Designing a helical minibinder for RsfS

The target is the ribosomal silencing factor RsfS from Megalodesulfovibrio gigas, a member of a family that keeps ribosomal subunits from joining.

Target sequence: MTHTQHKYNAMPFDEKARLLAARLHDKQADEPIGLILRGRSAATDAMLIATAKTQRHAQALADAVTELAREQNLEVLGVEGYKAGQWVLMDLNDVLVHIFTGDMRRLFNLEGLWLQVPRMDLALPDSSRPAAPESAQSTQDTQDAQDADA

Starting binder, 76 residues: SEEDERDLKDVERLESMIDELREKAIDSYKKVKASSGGGGSEESAEYRKLLMRYLLQIKIVYYYLQKVLRRIAARQ

The predicted pose of the binder on its target:
């Protein structure tokens, strides 16, 4: 034990996963899903999987996860693959976050490895409009031109 | 302890998963070789995709295995 006596937030794994997923959604990650691994002999309680649009977007999503962990005093045990940005693994102890580019997500098929596990209800908001409007002249008539931002 | 018993069971399951994935990777590799001489370039591409998938899956299961082993070691 190298950094003793620091007490991290003992947030339940399902609450942690939902907060992480919401942040990924806010930052426009595609198709976030959660897998419940508790009781399945899997070393962790949940796995989040999300898709980044690009390598740079994967790095930005990882940065957002790191920022959320700091805000909530959550332990981050490791980050792998950040520089390459094709598959980023973030270990938040009882939740592991996987951020893939689309091609890498399809190739890896991580969901297929764990087919018989429950899916977590991530309770994500409808991804129907920007979370941070410009407030300049943004009227209601531009809705069908918007992608979901997060 | 109960935590130790659970962790050791997880190690056994993760090692078994790695062994199964290794066998699938070897089988996929053999099929890549068997199909590369035929007119089945699409078939060979599918087996190469499976081979890569199994190797990547081994990498993540190995990460999970190391995570459990570190947890056991931290309790020593």
């Amino acid at each position: 034990m190298t950094h003793t006596q620091h007490k991290y937030n003992a947030m339940p794994f399902d609450e942690k996963a939902r907060l992480l997923a919401a942040r990924l959604h806010d930052k426009q990650a595609d198709e976030p899903i959660g897998l419940i691994l508790r009781g399945r002999s899997a070393a962790t309680d949940a796995m989040l999987i999300a898709t980044a649009k690009t390598q740079r977007h994967a790095q930005a999503l990882a940065d957002a996860v790191t920022e959320l962990a700091r805000e909530q005093n959550l332990e981050v045990l490791g980050v792998e693959g950040y520089k390459a940005g094709q598959w980023v693994l973030m270990d938040l102890n009882d939740v592991l976050v996987h951020i893939f580019t689309g091609d890498m997500r399809r190739l890896f098929n991580l969901e297929g490895l764990w087919l018989q596990v429950p899916r977590m209800d991530l309770a994500l908001p409808d991804s129907s409009r920007p979370a941070a409007p410009e407030s300049a002249q943004s009227t209601q008539d531009t809705q069908d031109a918007q992608d979901a931002d997060a | 302890s109960e935590e130790d018993e659970r962790d050791l069971k997880d190690v056994e399951r993760l090692e078994s998963m790695i062994d199964e994935l290794r066998e699938k990777a070897i089988d996929s590799y053999k099929k890549v070789k068997a199909s590369s001489g035929g007119g089945g370039s699409e078939e060979s591409a599918e087996y190469r995709k499976l081979l890569m998938r199994y190797l990547l899956q081994i990498k993540i299961v190995y990460y999970y295995l190391q995570k459990v082993l570190r947890r056991i070691a931290a309790r020593q």

The site combines a hydrophobic sheet surface (Met47, Trp87, Leu89, Leu96) with a stretch from Arg106 to Trp114, bordered by Asp91 and a loop containing Ser41 and Ala43. The binder's second helix supplies most of the contacts, with help from the first. All structures here are predicted, and every reported effect rests on a computed assessment of the interface, not on experiment. Each variant is built on, and compared with, the best design so far.

The first variant combines R6F, K59I and Y62K, and predicted binding is stronger. Binder Arg6 has no steady contact, whereas Phe6 rests against target Gly39, Ser41 and Ala42, small residues that leave room for a ring. Binder Ile59 meets target Trp87 as the lysine did, and position 62 stays off the interface. The new loop contact is a plausible cause, though no change is tested alone. All three are carried forward.

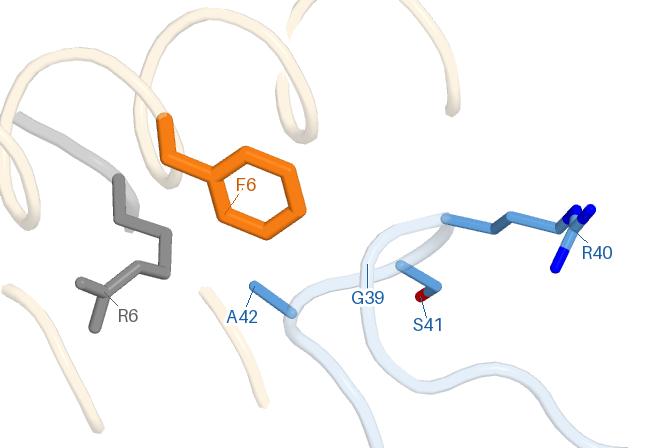
R6F beside target Gly39, Ser41 and Ala42, with the old side chain gray, the new one orange and target residues blue. Each close-up shows one of several predicted models, with close polar atoms joined by dashes; the text follows the consensus of the predictions, so the two can differ.

With L56F, Y64D and K67R, the predicted effect is negative. Binder Phe56 still touches target Leu107 and Phe108, and binder Arg67 preserves the salt bridge to target Asp91. Binder Tyr64, however, covers target Ala43, Met47, Leu96 and Trp114 and hydrogen-bonds to His98, while aspartate reaches only Ala43. A short, charged group in this hydrophobic pocket is the likeliest problem.

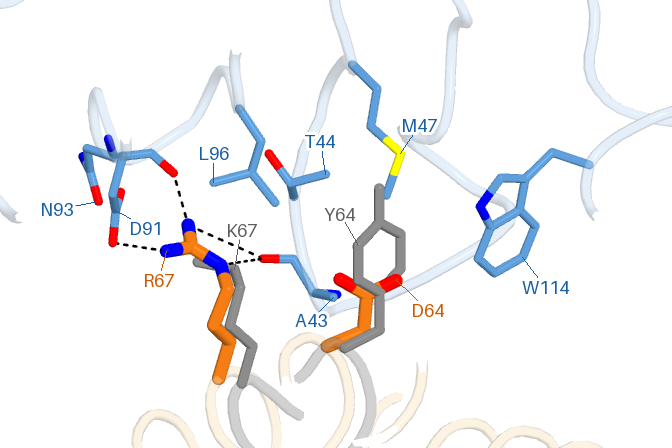
Y64D and K67R near target Met47, Asp91, Leu96 and Trp114.

F6Y alone is computed to be unfavorable. Tyrosine adds only a hydroxyl, yet the binder's ring loses its steady contact with target Gly39, Ser41 and Ala42. This suggests that the loop packing matters.

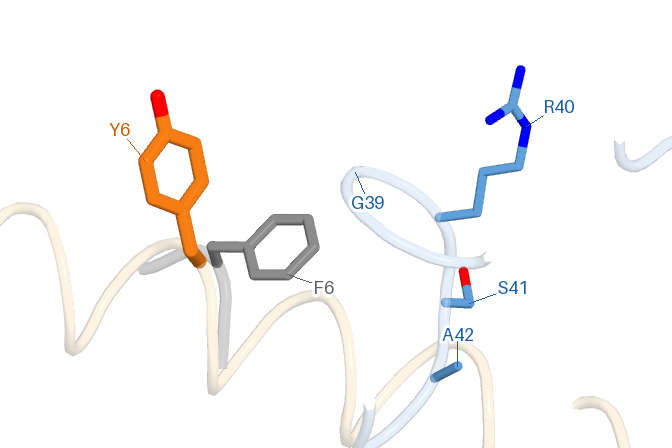
F6Y beside the target loop from Gly39 to Ala42.

For D10Y, K49M and R53A, predicted binding is much weaker. The complex cannot be placed reliably, so we can reason only from the old contacts. Binder Asp10 hydrogen-bonds to target Ser41 and the Ala42 backbone, binder Arg53 bonds to the backbone of target Arg106 and Leu107, and binder Lys49 only grazes Leu107. Removing polar anchors on both helices may explain the loss.

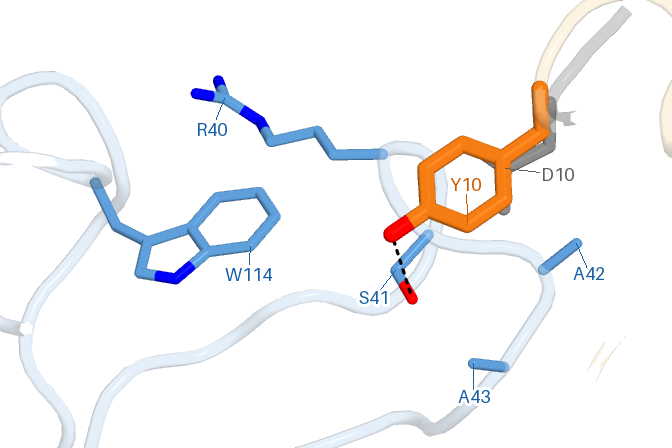
D10Y near target Ser41 and Ala42.

The combination Y63N, Y64D and K67V has a large negative predicted effect, leaving no dependable binding geometry. In the best design so far, binder Tyr63 hydrogen-bonds to target Asp91 and binder Lys67 forms a salt bridge with it. Valine cannot pair with that charge, and aspartate again replaces the pocket's tyrosine.

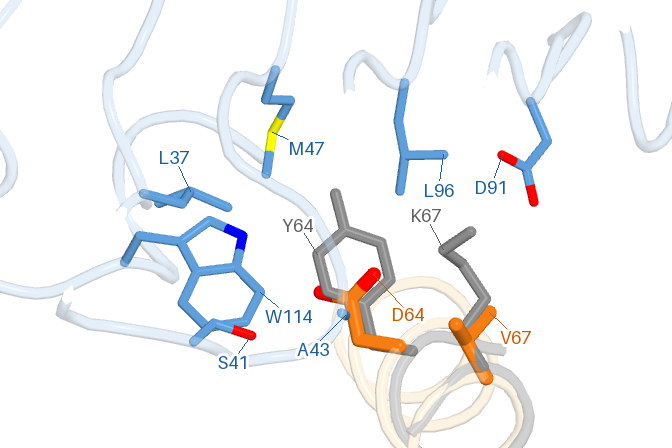
Y64D and K67V laid onto the earlier pose, near target Met47, Asp91 and Trp114.

Together, F6W, L21Y and R71L are computed to be strongly unfavorable, and the binder's placement becomes uncertain. Binder Phe6 lies on the target loop and binder Leu21 on target Leu113, while binder Arg71 only brushes target Ala42. The larger aromatics may not fit, but the cause is unresolved.

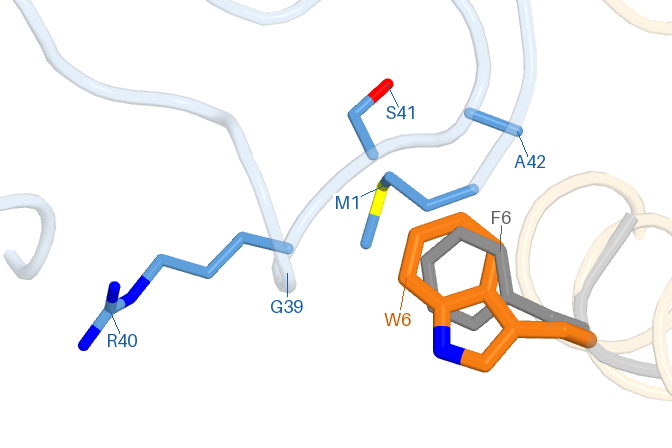
F6W beside target Gly39, Ser41 and Ala42.

M52T leaves predicted binding essentially unchanged. Threonine touches target Leu107 as methionine does, so this binder position seems not to need a long side chain. Met52 is retained.

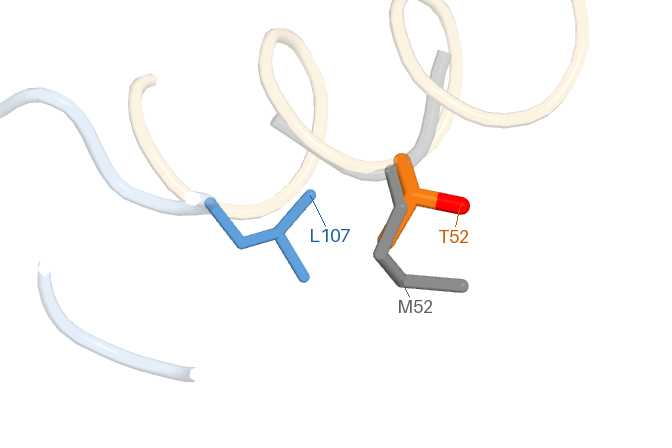
M52T beside target Leu107.

Next come L14F, R53H and L56D, and predicted binding is far weaker, with no trustworthy complex. Binder Leu14 only skims target Trp114, but binder Leu56 sits on target Leu107 and Phe108, where a carboxylate would probably be costly to bury. The backbone hydrogen bonds made by binder Arg53 are also at risk.

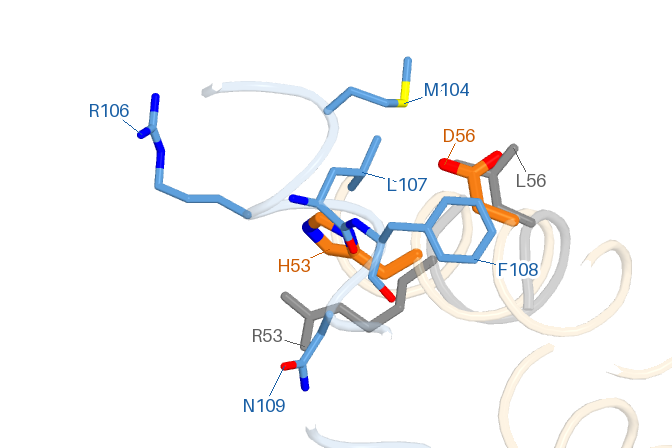
R53H and L56D laid onto the earlier pose, near target Arg106, Leu107 and Phe108.

The predicted effect of F6A, R53Y and K67N is strongly negative, and no reliable arrangement emerges. The binder gives up its ring on the target loop, its arginine at the backbone of target Arg106 and Leu107, and its charge opposite target Asp91. Any of these could contribute.

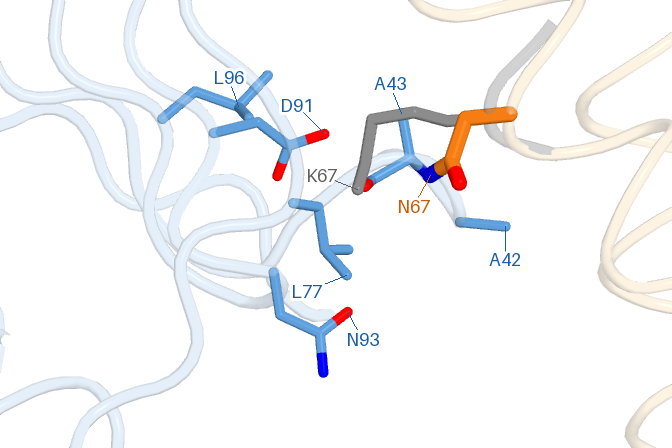
K67N laid onto the earlier pose, near target Asp91, Asn93 and Leu96.

A variant with F6Y, L21V and L56F is computed to be unfavorable. Binder Tyr6 again lacks a steady contact, binder Val21 hardly reaches target Leu113, and binder Asp10 loses its hydrogen bond to target Ser41. Binder Phe56 does add target Met104 to its neighbors. Since F6Y is unfavorable alone, the other two changes are hard to judge.

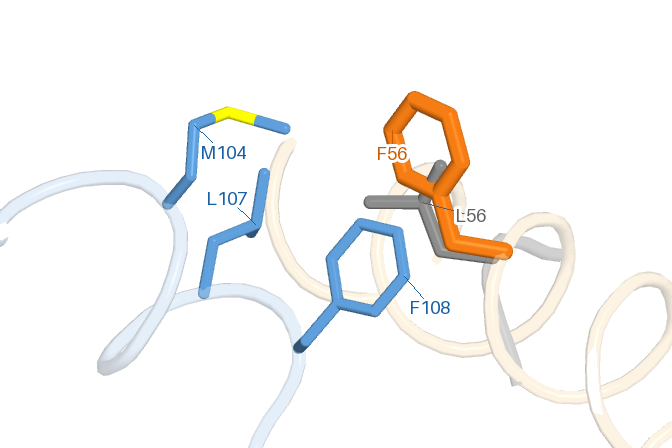
L56F beside target Met104, Leu107 and Phe108.

Y63L is computed to be roughly neutral. Binder Tyr63 contacts target Leu89 and hydrogen-bonds to Asp91, whereas leucine leans on target Trp87. Hydrophobic packing can apparently substitute for that hydrogen bond. The tyrosine stays.

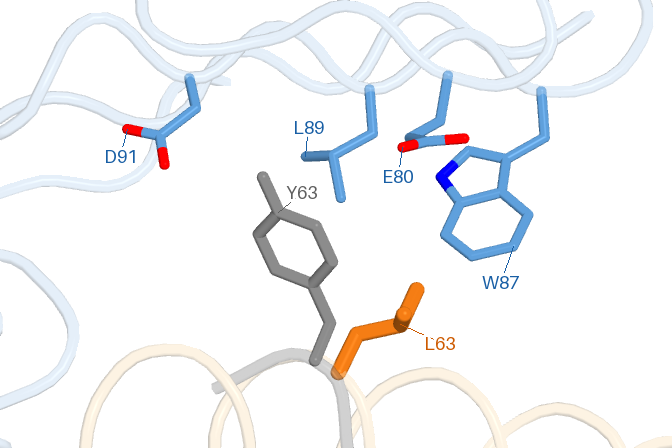
Y63L among target Trp87, Leu89 and Asp91.

With D10K, Y64F and R71N, predicted binding is much weaker. Binder Phe64 still occupies the pocket, though without the bond to target His98, and binder Asn71 has no steady partner. Binder Lys10 loses the aspartate's hydrogen bonds and only grazes target Ala42 and the like-charged Arg40, while binder Phe6 slips off target Ser41 and Ala42. Disruption at the loop seems the likeliest explanation.

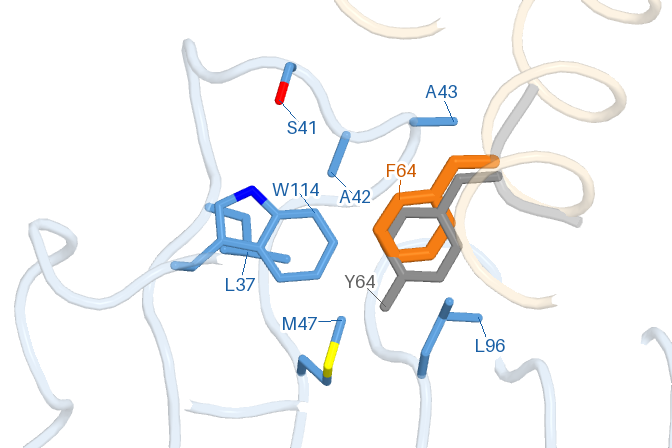
Y64F among target Leu37, Met47, Leu96 and Trp114.

F6N, Y64R and V68I together have a large negative predicted effect, and the model cannot settle on a complex. Binder position 6 loses its ring, position 64 brings a charge to the hydrophobic pocket, and position 68 grows beside target Ala42 and Ala43. Their shares cannot be separated.

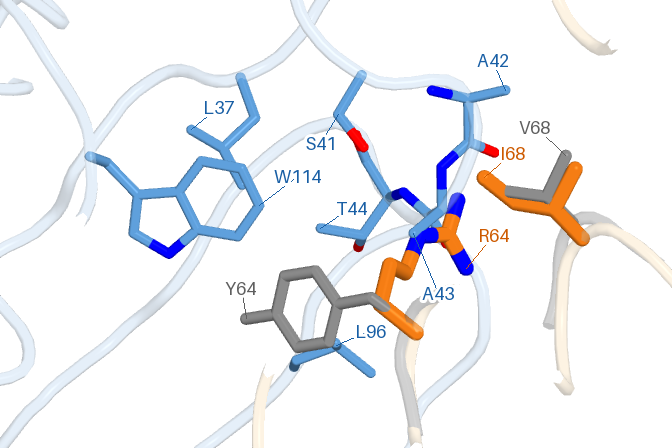
Y64R and V68I laid onto the earlier pose, near target Ala42, Ala43 and Trp114.

V68E by itself is computed to be highly unfavorable, with no reliable placement. Binder Val68 nestles against target Ala42 and Ala43. Glutamate is longer and charged, and those alanine side chains offer nothing to offset its loss of water, so this modest contact probably needs to stay nonpolar.

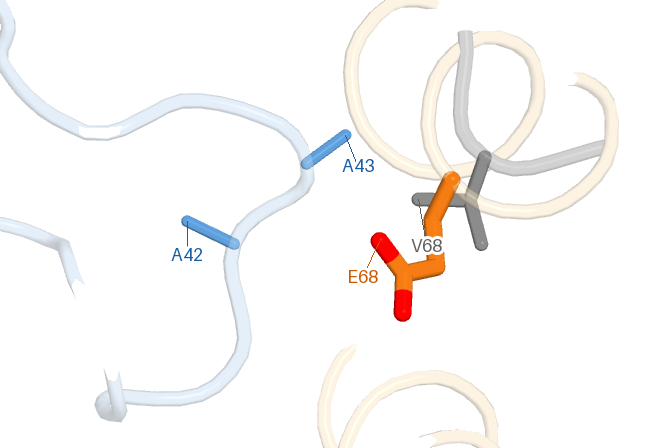
V68E beside target Ala42 and Ala43.

For F6I, R53L and Y64F, the predicted effect is strongly negative, and the binding geometry is again uncertain. Leucine's side chain cannot reproduce the bonds from binder Arg53 to the target backbone, and isoleucine may cover the loop less well than binder Phe6. Phe64 fits the pocket in an earlier variant, making it a less obvious suspect.

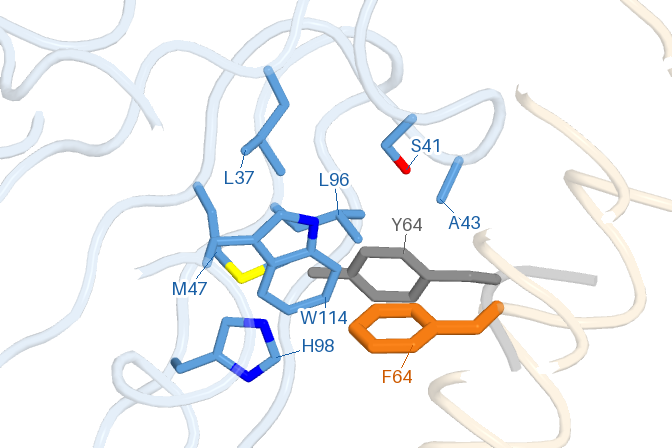
Y64F near target Met47, His98 and Trp114.

Y63H makes predicted binding far weaker, leaving no dependable complex. Because leucine is tolerated at this binder position, losing the tyrosine's bond to target Asp91 is not a sufficient explanation. Histidine may be too polar for the surface around target Trp87 and Leu89.

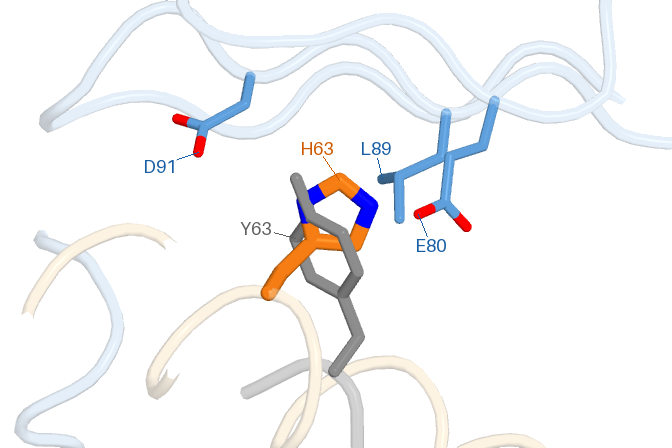
Y63H near target Leu89 and Asp91.

I60V has little predicted effect. The smaller binder residue keeps target Trp87, Phe108 and Leu110 but no longer reaches His98, and binder Met52 loses target Leu107. This central position seems to tolerate slight trimming. Ile60 is kept.

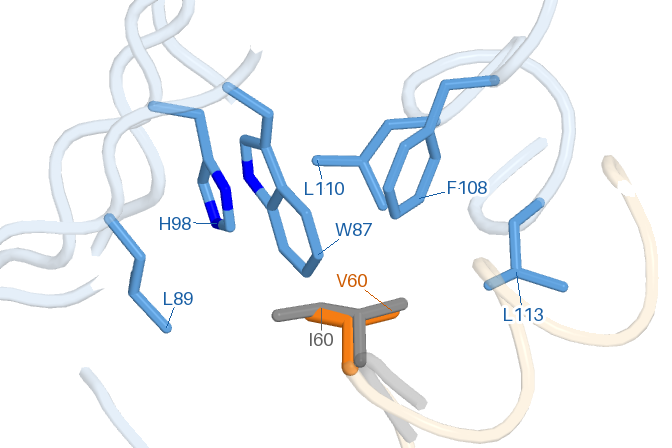
I60V among target Trp87, His98, Phe108 and Leu110.

On its own, R53H is computed to be unfavorable. Binder Arg53 bonds to the backbone of target Arg106 and Leu107 and lies against Asn109; histidine bonds to the Leu107 and Phe108 backbone instead. Binder Met17 also loses target Trp114. Arginine's reach and charge probably suit this exposed backbone better.

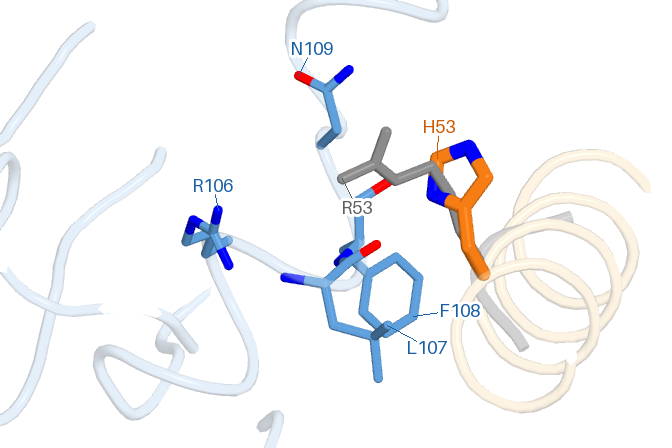
R53H beside target Arg106 through Asn109.

With Y64M, the predicted effect is positive. Methionine retains target Ala43, Met47 and Trp114, while giving up Leu96 and the hydrogen bond to His98. Elsewhere, binder Leu56 gains target Trp87 and binder Ile60 gains target Leu89. A flexible hydrophobic side chain may let the helix settle better onto the sheet. This change is kept.

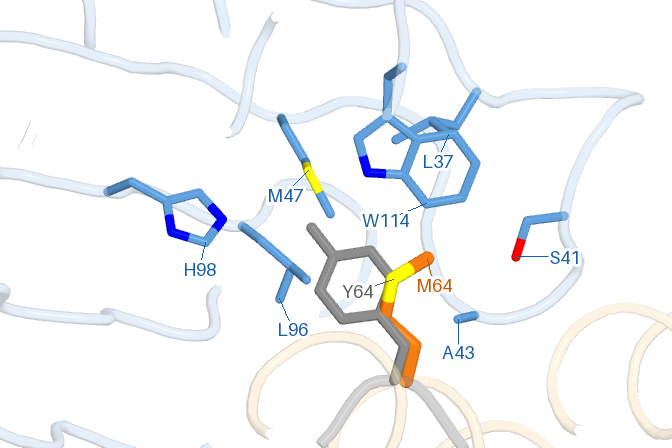
Y64M among target Ala43, Met47, His98 and Trp114.

The best design overall carries R6F, K59I, Y62K and Y64M. Its interface is modelled with confidence, and predicted binding is much stronger than at the start.

Final sequence: SEEDEFDLKDVERLESMIDELREKAIDSYKKVKASSGGGGSEESAEYRKLLMRYLLQIIIVKYMLQKVLRRIAARQ

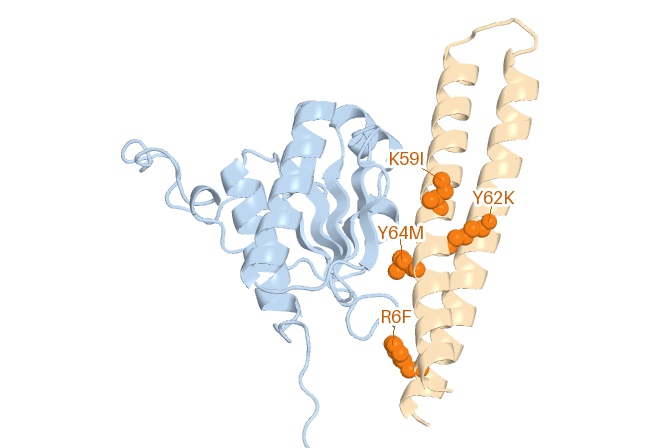
The final complex, with the target pale blue, the binder pale orange and the changed side chains as orange spheres.

The predictions favor a hydrophobic binder face, with Leu56, Ile59, Ile60 and Met64 covering the target from Leu107 and Phe108 across Trp87 to Met47 and Trp114, and binder Met17 and Leu21 on target Leu113. Methionine is preferred to tyrosine at binder position 64, while position 60 accepts valine, 63 accepts tyrosine or leucine, and 52 accepts threonine. At the target loop, they favor binder Phe6 and a small nonpolar residue such as Val68.

Around this core, the favored design keeps polar anchors: binder Arg53 and Gln57 on the target backbone from Arg106 to Asn109, binder Asp10 on target Ser41, and binder Lys67 opposite target Asp91. Of these, only Arg53 is tested alone. Single changes argue against tyrosine at binder position 6, histidine at 53 or 63, and glutamate at 68. Combined changes suggest, less firmly, avoiding charges at 56 and 64 and leaving Asp10 and Lys67 in place.